# Mutational analysis of a minibinder against a Perkinsus olseni MCM helicase subunit

The target was an MCM DNA helicase complex subunit from Perkinsus olseni.

Target sequence: MGGLFYAICCLLYSSVAISLGGGQIRRTLDGLYGRKWKVGHHEVDIIYEFFKDSNGDSMVTVGLVCDGVHTENREYPVRVFFDEDYEVLFEDRYDEFMQEIRAQCDFLEVTDGDFIQIHPEVFDMISVSVGGQRLPLQTASMETYMYSVAPY

Starting minibinder: MEEKKYVIEFEHDGEEHVLTILVKDGHIAVFDTDDNLLAFLNENGEIASRDDDFDEDVLEEALEALVEKMQQ

Predicted starting complex, target first:
């Protein structure tokens, strides 16, 4: 894969135009982002929903659906982090969240620090860490989110 | 910098593939016809994410086709 990817990057890089000021305007995160993938025979769906509470404070709901079984949806504050990133403020509730993931999604490799940092990406995506690796999440509809929750 | 969109069609091992590829700021995102993300490449040309059911060989052919289309 090496030489072809390098050639593609060189061609794409030569087409890049420099924007004014060289910086990007910080994107406000709002709405639902998700990614569904397989681990062996298992299905995993990760869902982040960003919203403003009644006081205008930035919040996120973080949940996983593992083989159709939804983890508890819990709301956490979100704050600005270095380099245009955001951070989920799990605080004292992080161990509980991680323990639930490990219990309900035991086939999924997770490491300390997963789910916390949010990287805004191009193409209206964000990235989060799962298993110590950067996982891009696409915008998703509320309808898709509601459908993936087990009815009972 | 402007996002570019390409529709790439090709055959691999007797299977026809139709992919939508977005390019912006040195990043590449590859989607299927249902808008599911199959692969995401960062600005360094590294695969940041690839769906387990999306063969790396298929991705390589898709990127070759992309380069040819971009050179037209």
């Amino acid at each position: 894969m090496g030489g072809l990817f390098y050639a593609i990057c060189c061609l794409l890089y030569s087409s890049v135009a420099i924007s004014l000021g060289g910086g990007q305007i910080r994107r406000t995160l709002d709405g639902l982002y998700g990614r569904k993938w397989k681990v062996g025979h298992h299905e995993v769906d990760i869902i982040y929903e960003f919203f403003k509470d009644s006081n205008g404070d930035s919040m996120v709901t973080v949940g996983l659906v593992c083989d159709g079984v939804h983890t508890e949806n819990r709301e956490y504050p979100v704050r600005v982090f270095f380099d245009e990133d955001y951070e989920v403020l799990f605080e004292d509730r992080y161990d509980e969240f991680m323990q639930e993931i490990r219990a309900q999604c035991d086939f999924l490799e997770v490491t300390d620090g997963d789910f916390i940092q949010i990287h805004p990406e191009v193409f209206d995506m964000i990235s989060v860490s799962v298993g110590g690796q950067r996982l891009p999440l696409q915008t998703a509809s509320m309808e898709t989110y509601m459908y993936s929750v087990a009815p009972y | 910098m402007e996002e570019k969109k390409y529709v790439i069609e090709f055959e691999h091992d007797g299977e026809e593939h139709v992919l939508t590829i977005l390019v912006k700021d040195g990043h590449i995102a590859v989607f299927d016809t249902d808008d599911n993300l199959l692969a995401f490449l960062n600005e360094n040309g590294e695969i940041a994410s690839r769906d387990d059911d999306f063969d790396e060989d298929v991705l390589e052919e898709a990127l070759e086709a992309l380069v040819e289309k971009m050179q037209q």

All structures were predicted, and every binding outcome was computed from their interfaces rather than measured.

## Trial 1

The starting binder received V23M, L37W and M70P. Strand residue V23 and helical M70 contacted target L12, while loop residue L37 lay against target M125, P136 and Q138. The combination was predicted to impair binding. No reliable complex emerged; tryptophan may have crowded the interface, or proline disrupted the helix.

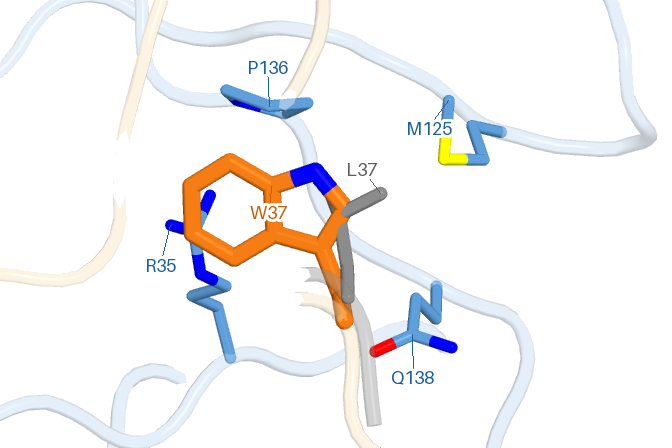
L37W overlaid on the earlier pose, with the old side chain gray, the new one orange and target R35, M125, P136 and Q138 blue. In every panel, a dashed line is a polar contact in that particular model; only those that persist from model to model count as bonds in the text.

## Trial 2

M1Q changed the binder's N-terminal residue, which touched target V16, and E56D shortened a helical residue without a stable target contact. Predicted binding was essentially unchanged. Neither new residue engaged the target consistently, suggesting that the terminal methionine contributed little.

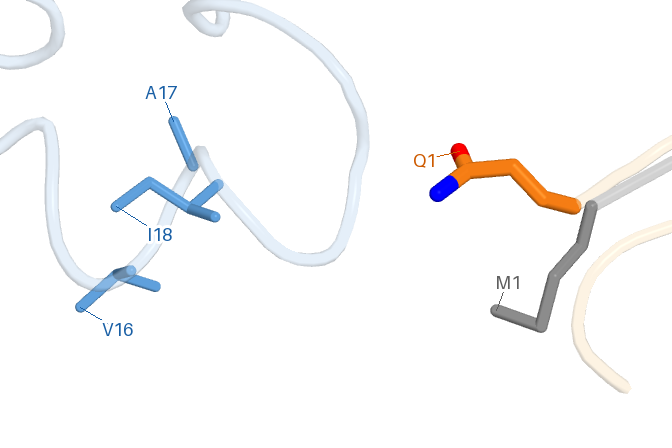
M1Q near target V16, A17 and I18.

## Trial 3

R50K replaced a binder strand residue that only grazed target R35. The variant was expected to bind about as well as the current lead, still the starting design. Although the pose shifted, lysine kept the positive charge and the marginal contact, which may explain the tolerance.

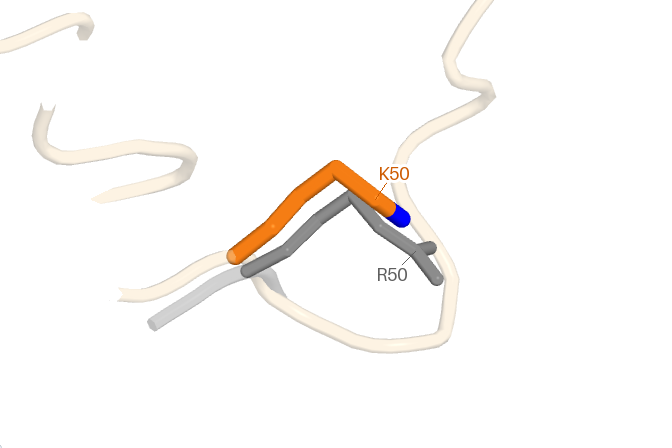
R50K, with no target residue close enough to be drawn.

## Trial 4

D25E lengthened a binder loop residue that brushed target V122, and A29R enlarged a strand residue resting against target F123. The model judged this variant less likely to bind. Its placement was uncertain, possibly because a long, charged arginine could not fit where a methyl group had met the aromatic ring.

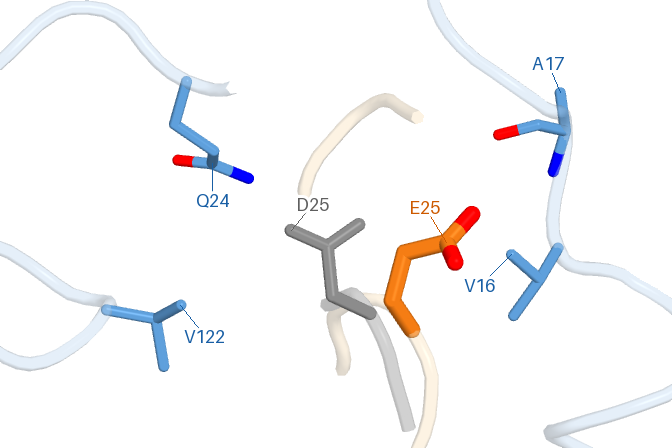
D25E overlaid on the earlier pose, near target V16, A17, Q24 and V122.

## Trial 5

D35N was paired with E60K. Binder loop residue D35 made a backbone hydrogen bond to target Q138, and helical E60 touched target M1. The pair had no appreciable effect on predicted binding. Both contacts survived, suggesting that neither required an acidic side chain, although binder L37 lost contact with target M125.

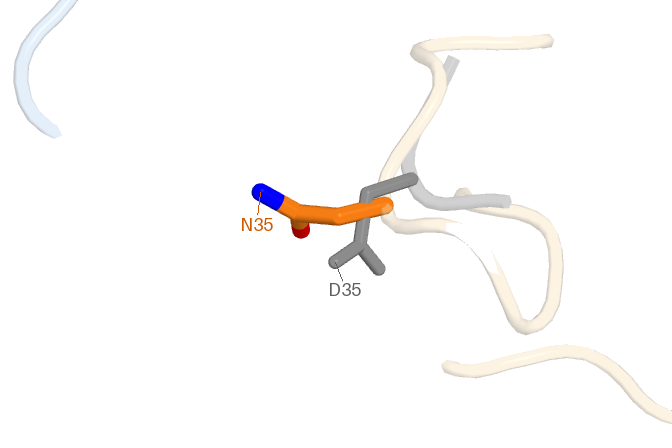
D35N, with no target residue close enough to be drawn.

## Trial 6

V23Y and F40V altered two binder strands, where V23 contacted target L12 and F40 spanned target E121, V122, F123 and M125. A weaker binder was expected. The complex could not be modelled with confidence. Valine probably covered less of this largely hydrophobic patch, though the added bulk of tyrosine may also have mattered.

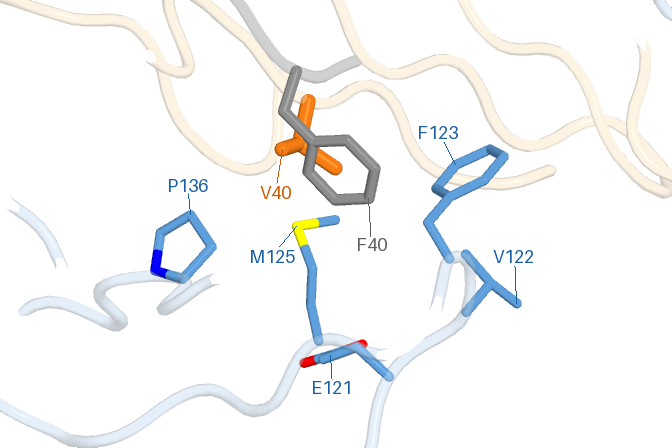
F40V beside target E121, V122, F123, M125 and P136.

## Trial 7

A29E alone replaced the binder alanine facing target F123. The mutation was predicted to weaken binding. No dependable arrangement was found, plausibly because glutamate added both volume and a charge that would be costly to bury against phenylalanine.

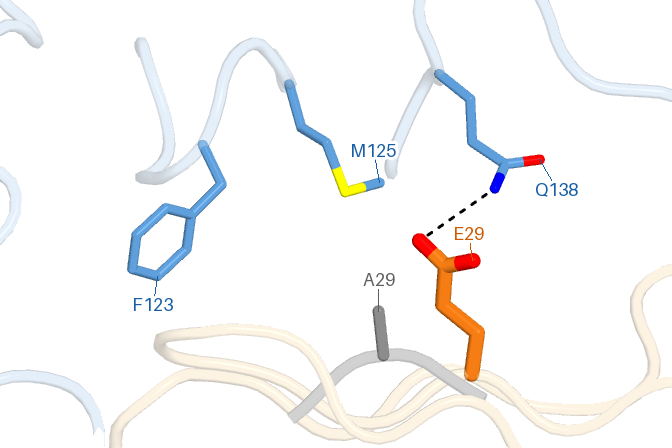
A29E near target F123, M125 and Q138.

## Trial 8

A29E, L37T and E60I were combined. Binder A29 touched target F123, binder L37 met target M125, P136 and Q138, and binder E60 contacted target M1. This variant was predicted to bind worse. Its contacts were unresolved, and since A29E had been unfavorable alone, the other mutations could not be judged.

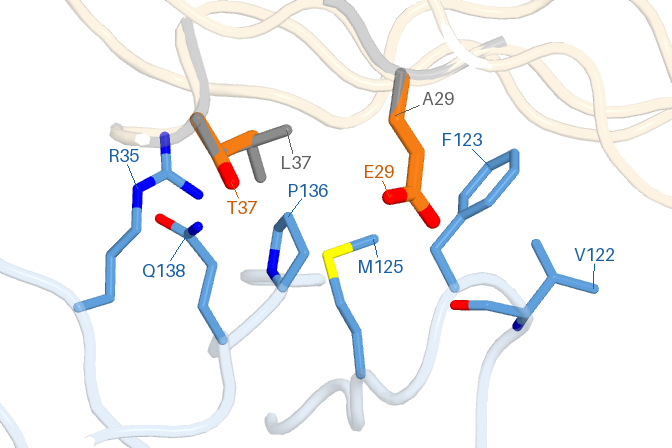
L37T and A29E overlaid on the earlier pose, with target R35, V122, F123, M125, P136 and Q138.

## Trial 9

L59R placed a charge on the binder helix, at a position lacking persistent target contact. It was predicted to improve binding, and the variant became the current lead. R59 made no lasting contact either, but binder E3 reached target V149, and binder K5 hydrogen-bonded to the backbone of target M146 and V149. Binder S49 lost its hydrogen bond to target R35 and its contact with target P136. The benefit appeared indirect, perhaps arising from engagement of the target's C-terminal segment.

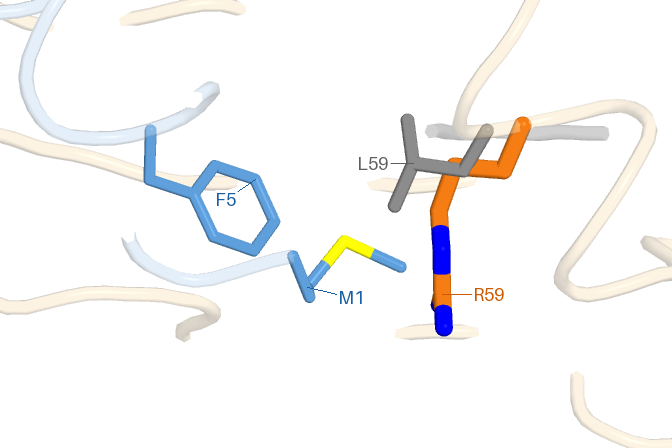
L59R near target M1 and F5.

## Trial 10

D35N and N36D moved a negative charge along a binder loop. D35 made a backbone hydrogen bond to target Q138, which N36 only skimmed. The swap was predicted to strengthen binding and was carried forward. The contacts were unchanged and did not explain the gain.

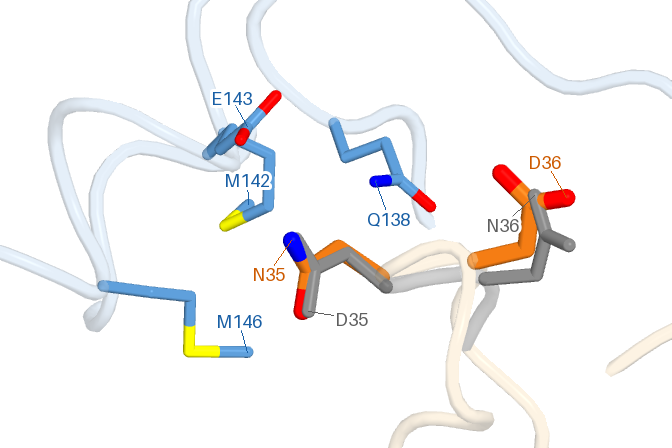
D35N and N36D near target Q138, M142, E143 and M146.

## Trial 11

The current lead received E43P, S49N and the reversion R59L. Its loop residue E43 lightly touched target F5 and C9, its strand residue S49 grazed target R35, and R59 had no stable partner. Expected to be a stronger binder, the variant became the current lead.

Binder N49 hydrogen-bonded to target R35 and the backbone of target R134, and rested against target P136, whereas binder P43 and L59 made no persistent contact. Binder L37 also reached target R35, and binder F40 and N42 engaged target R134. Asparagine's longer reach may have helped, but its contribution was not isolated.

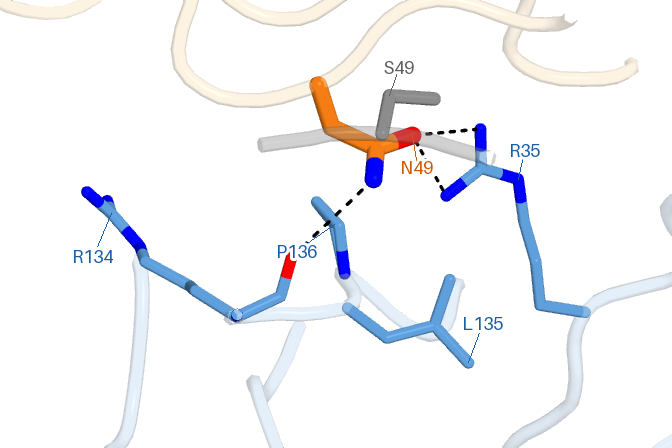
S49N beside target R35, R134, L135 and P136.

## Trial 12

E3Q, L22D and F40K changed binder residues around target F123. Loop residue E3 also contacted target V149 and hydrogen-bonded to target Y145; strand residue L22 met target Y145 and M146; and F40 covered target E121, V122, M125, R134 and P136. The mutations were predicted to impair binding severely. The binder could not be placed reliably, probably because two hydrophobic contact residues had become charged.

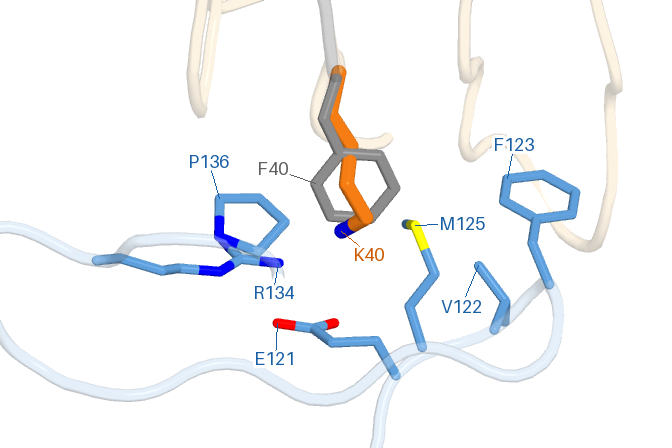
F40K overlaid on the earlier pose, with target E121, V122, F123, M125, R134 and P136.

## Trial 13

A29Y introduced an aromatic ring at the binder position facing target F123. By the model, this variant was far less likely to bind. No well-defined complex formed in the prediction. Because tyrosine is uncharged, size offered the simplest explanation common to the arginine, glutamate and tyrosine variants.

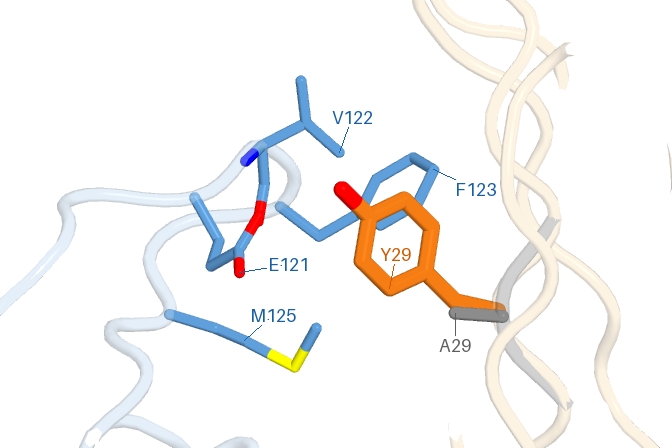
A29Y overlaid on the earlier pose, with target E121, V122, F123 and M125.

## Trial 14

Y6Q and A48I altered binder strand residues touching target Y152 and R134, respectively. Predicted binding stayed level, and the current lead was retained. Both contacts persisted, with binder Q6 adding a hydrogen bond to the backbone of target Y152. Contacts appeared at target M1 and F5, but losses between binder K5 and target P151, and between binder F40 and N42 and target R134, may have offset these gains.

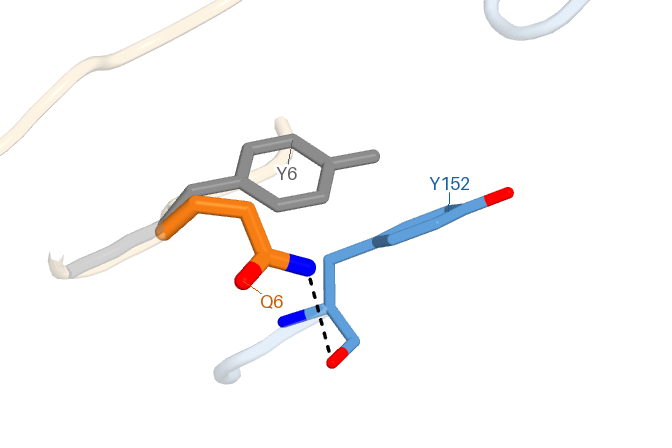
Y6Q beside target Y152, with the old binder overlaid on the new pose.

## Trial 15

E3I was combined with A29Y. Both original binder residues contacted target F123, and E3 also engaged target Y145 and V149. A much weaker binder was expected. The model gave no trustworthy geometry; A29Y alone had behaved similarly, leaving the effect of E3I unknown.

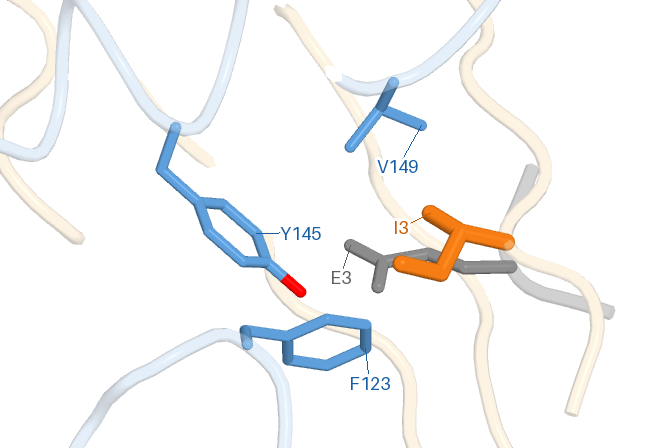
E3I overlaid on the earlier pose, with target F123, Y145 and V149.

## Trial 16

H27Y and A48V modified two binder strands, where H27 lay against target V122 and F123, and A48 against target R134. The variant was predicted to bind better, and both mutations were kept. The new residues retained those partners, while binder F40, N42 and N49 lost interactions with target R134. Larger side chains may have packed more fully, but the contacts did not establish why the pair helped.

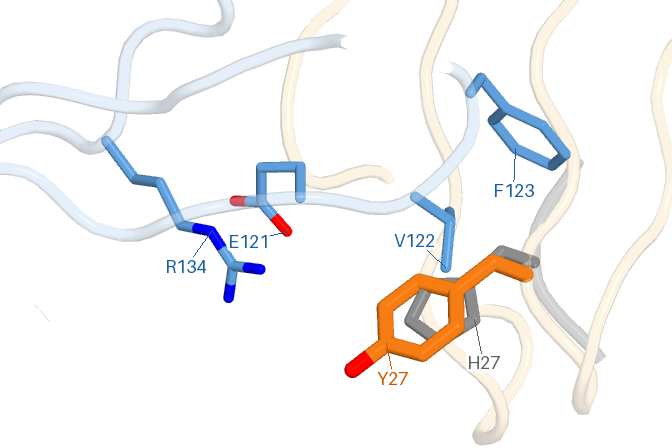
H27Y near target E121, V122, F123 and R134.

## Final design and target preferences

The best design came from trial 16 and carried H27Y, D35N, N36D, E43P, A48V and S49N. It was predicted to bind far better than the starting design, with a confidently modelled interface.

Final sequence: MEEKKYVIEFEHDGEEHVLTILVKDGYIAVFDTDNDLLAFLNPNGEIVNRDDDFDEDVLEEALEALVEKMQQ

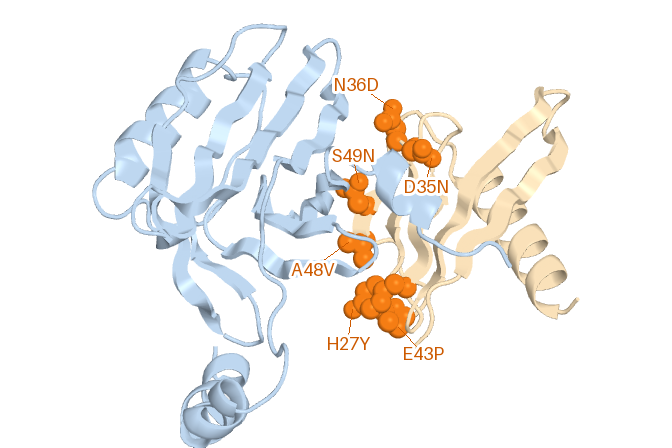
The final complex, with the target pale blue, the binder pale orange and side chains differing from the start shown as orange spheres.

The predictions favored a hydrophobic binder face around target V122, F123 and M125: a small alanine at position 29, surrounded by aromatic Y27 and F40 and aliphatic L22 and L37. Binder residues 3–6 followed the target's C-terminal segment, with hydrogen bonds from binder E3 to target Y145 and from binder K5 to the target backbone, while binder T20, L22 and F31 covered target M146.

The favored design also placed a modest nonpolar side chain at binder position 48 against target R134 and an amide at position 49 against target R35. Binder N35 and L37 made backbone hydrogen bonds to target Q138, and acidic binder D53 formed a salt bridge with target K38.

The predictions argued most directly against large or charged residues at binder position 29. They also disfavored variants with charges at 22 and 40, valine at 40, tryptophan or threonine at 37, or proline within the helix, although these were tested only alongside other mutations.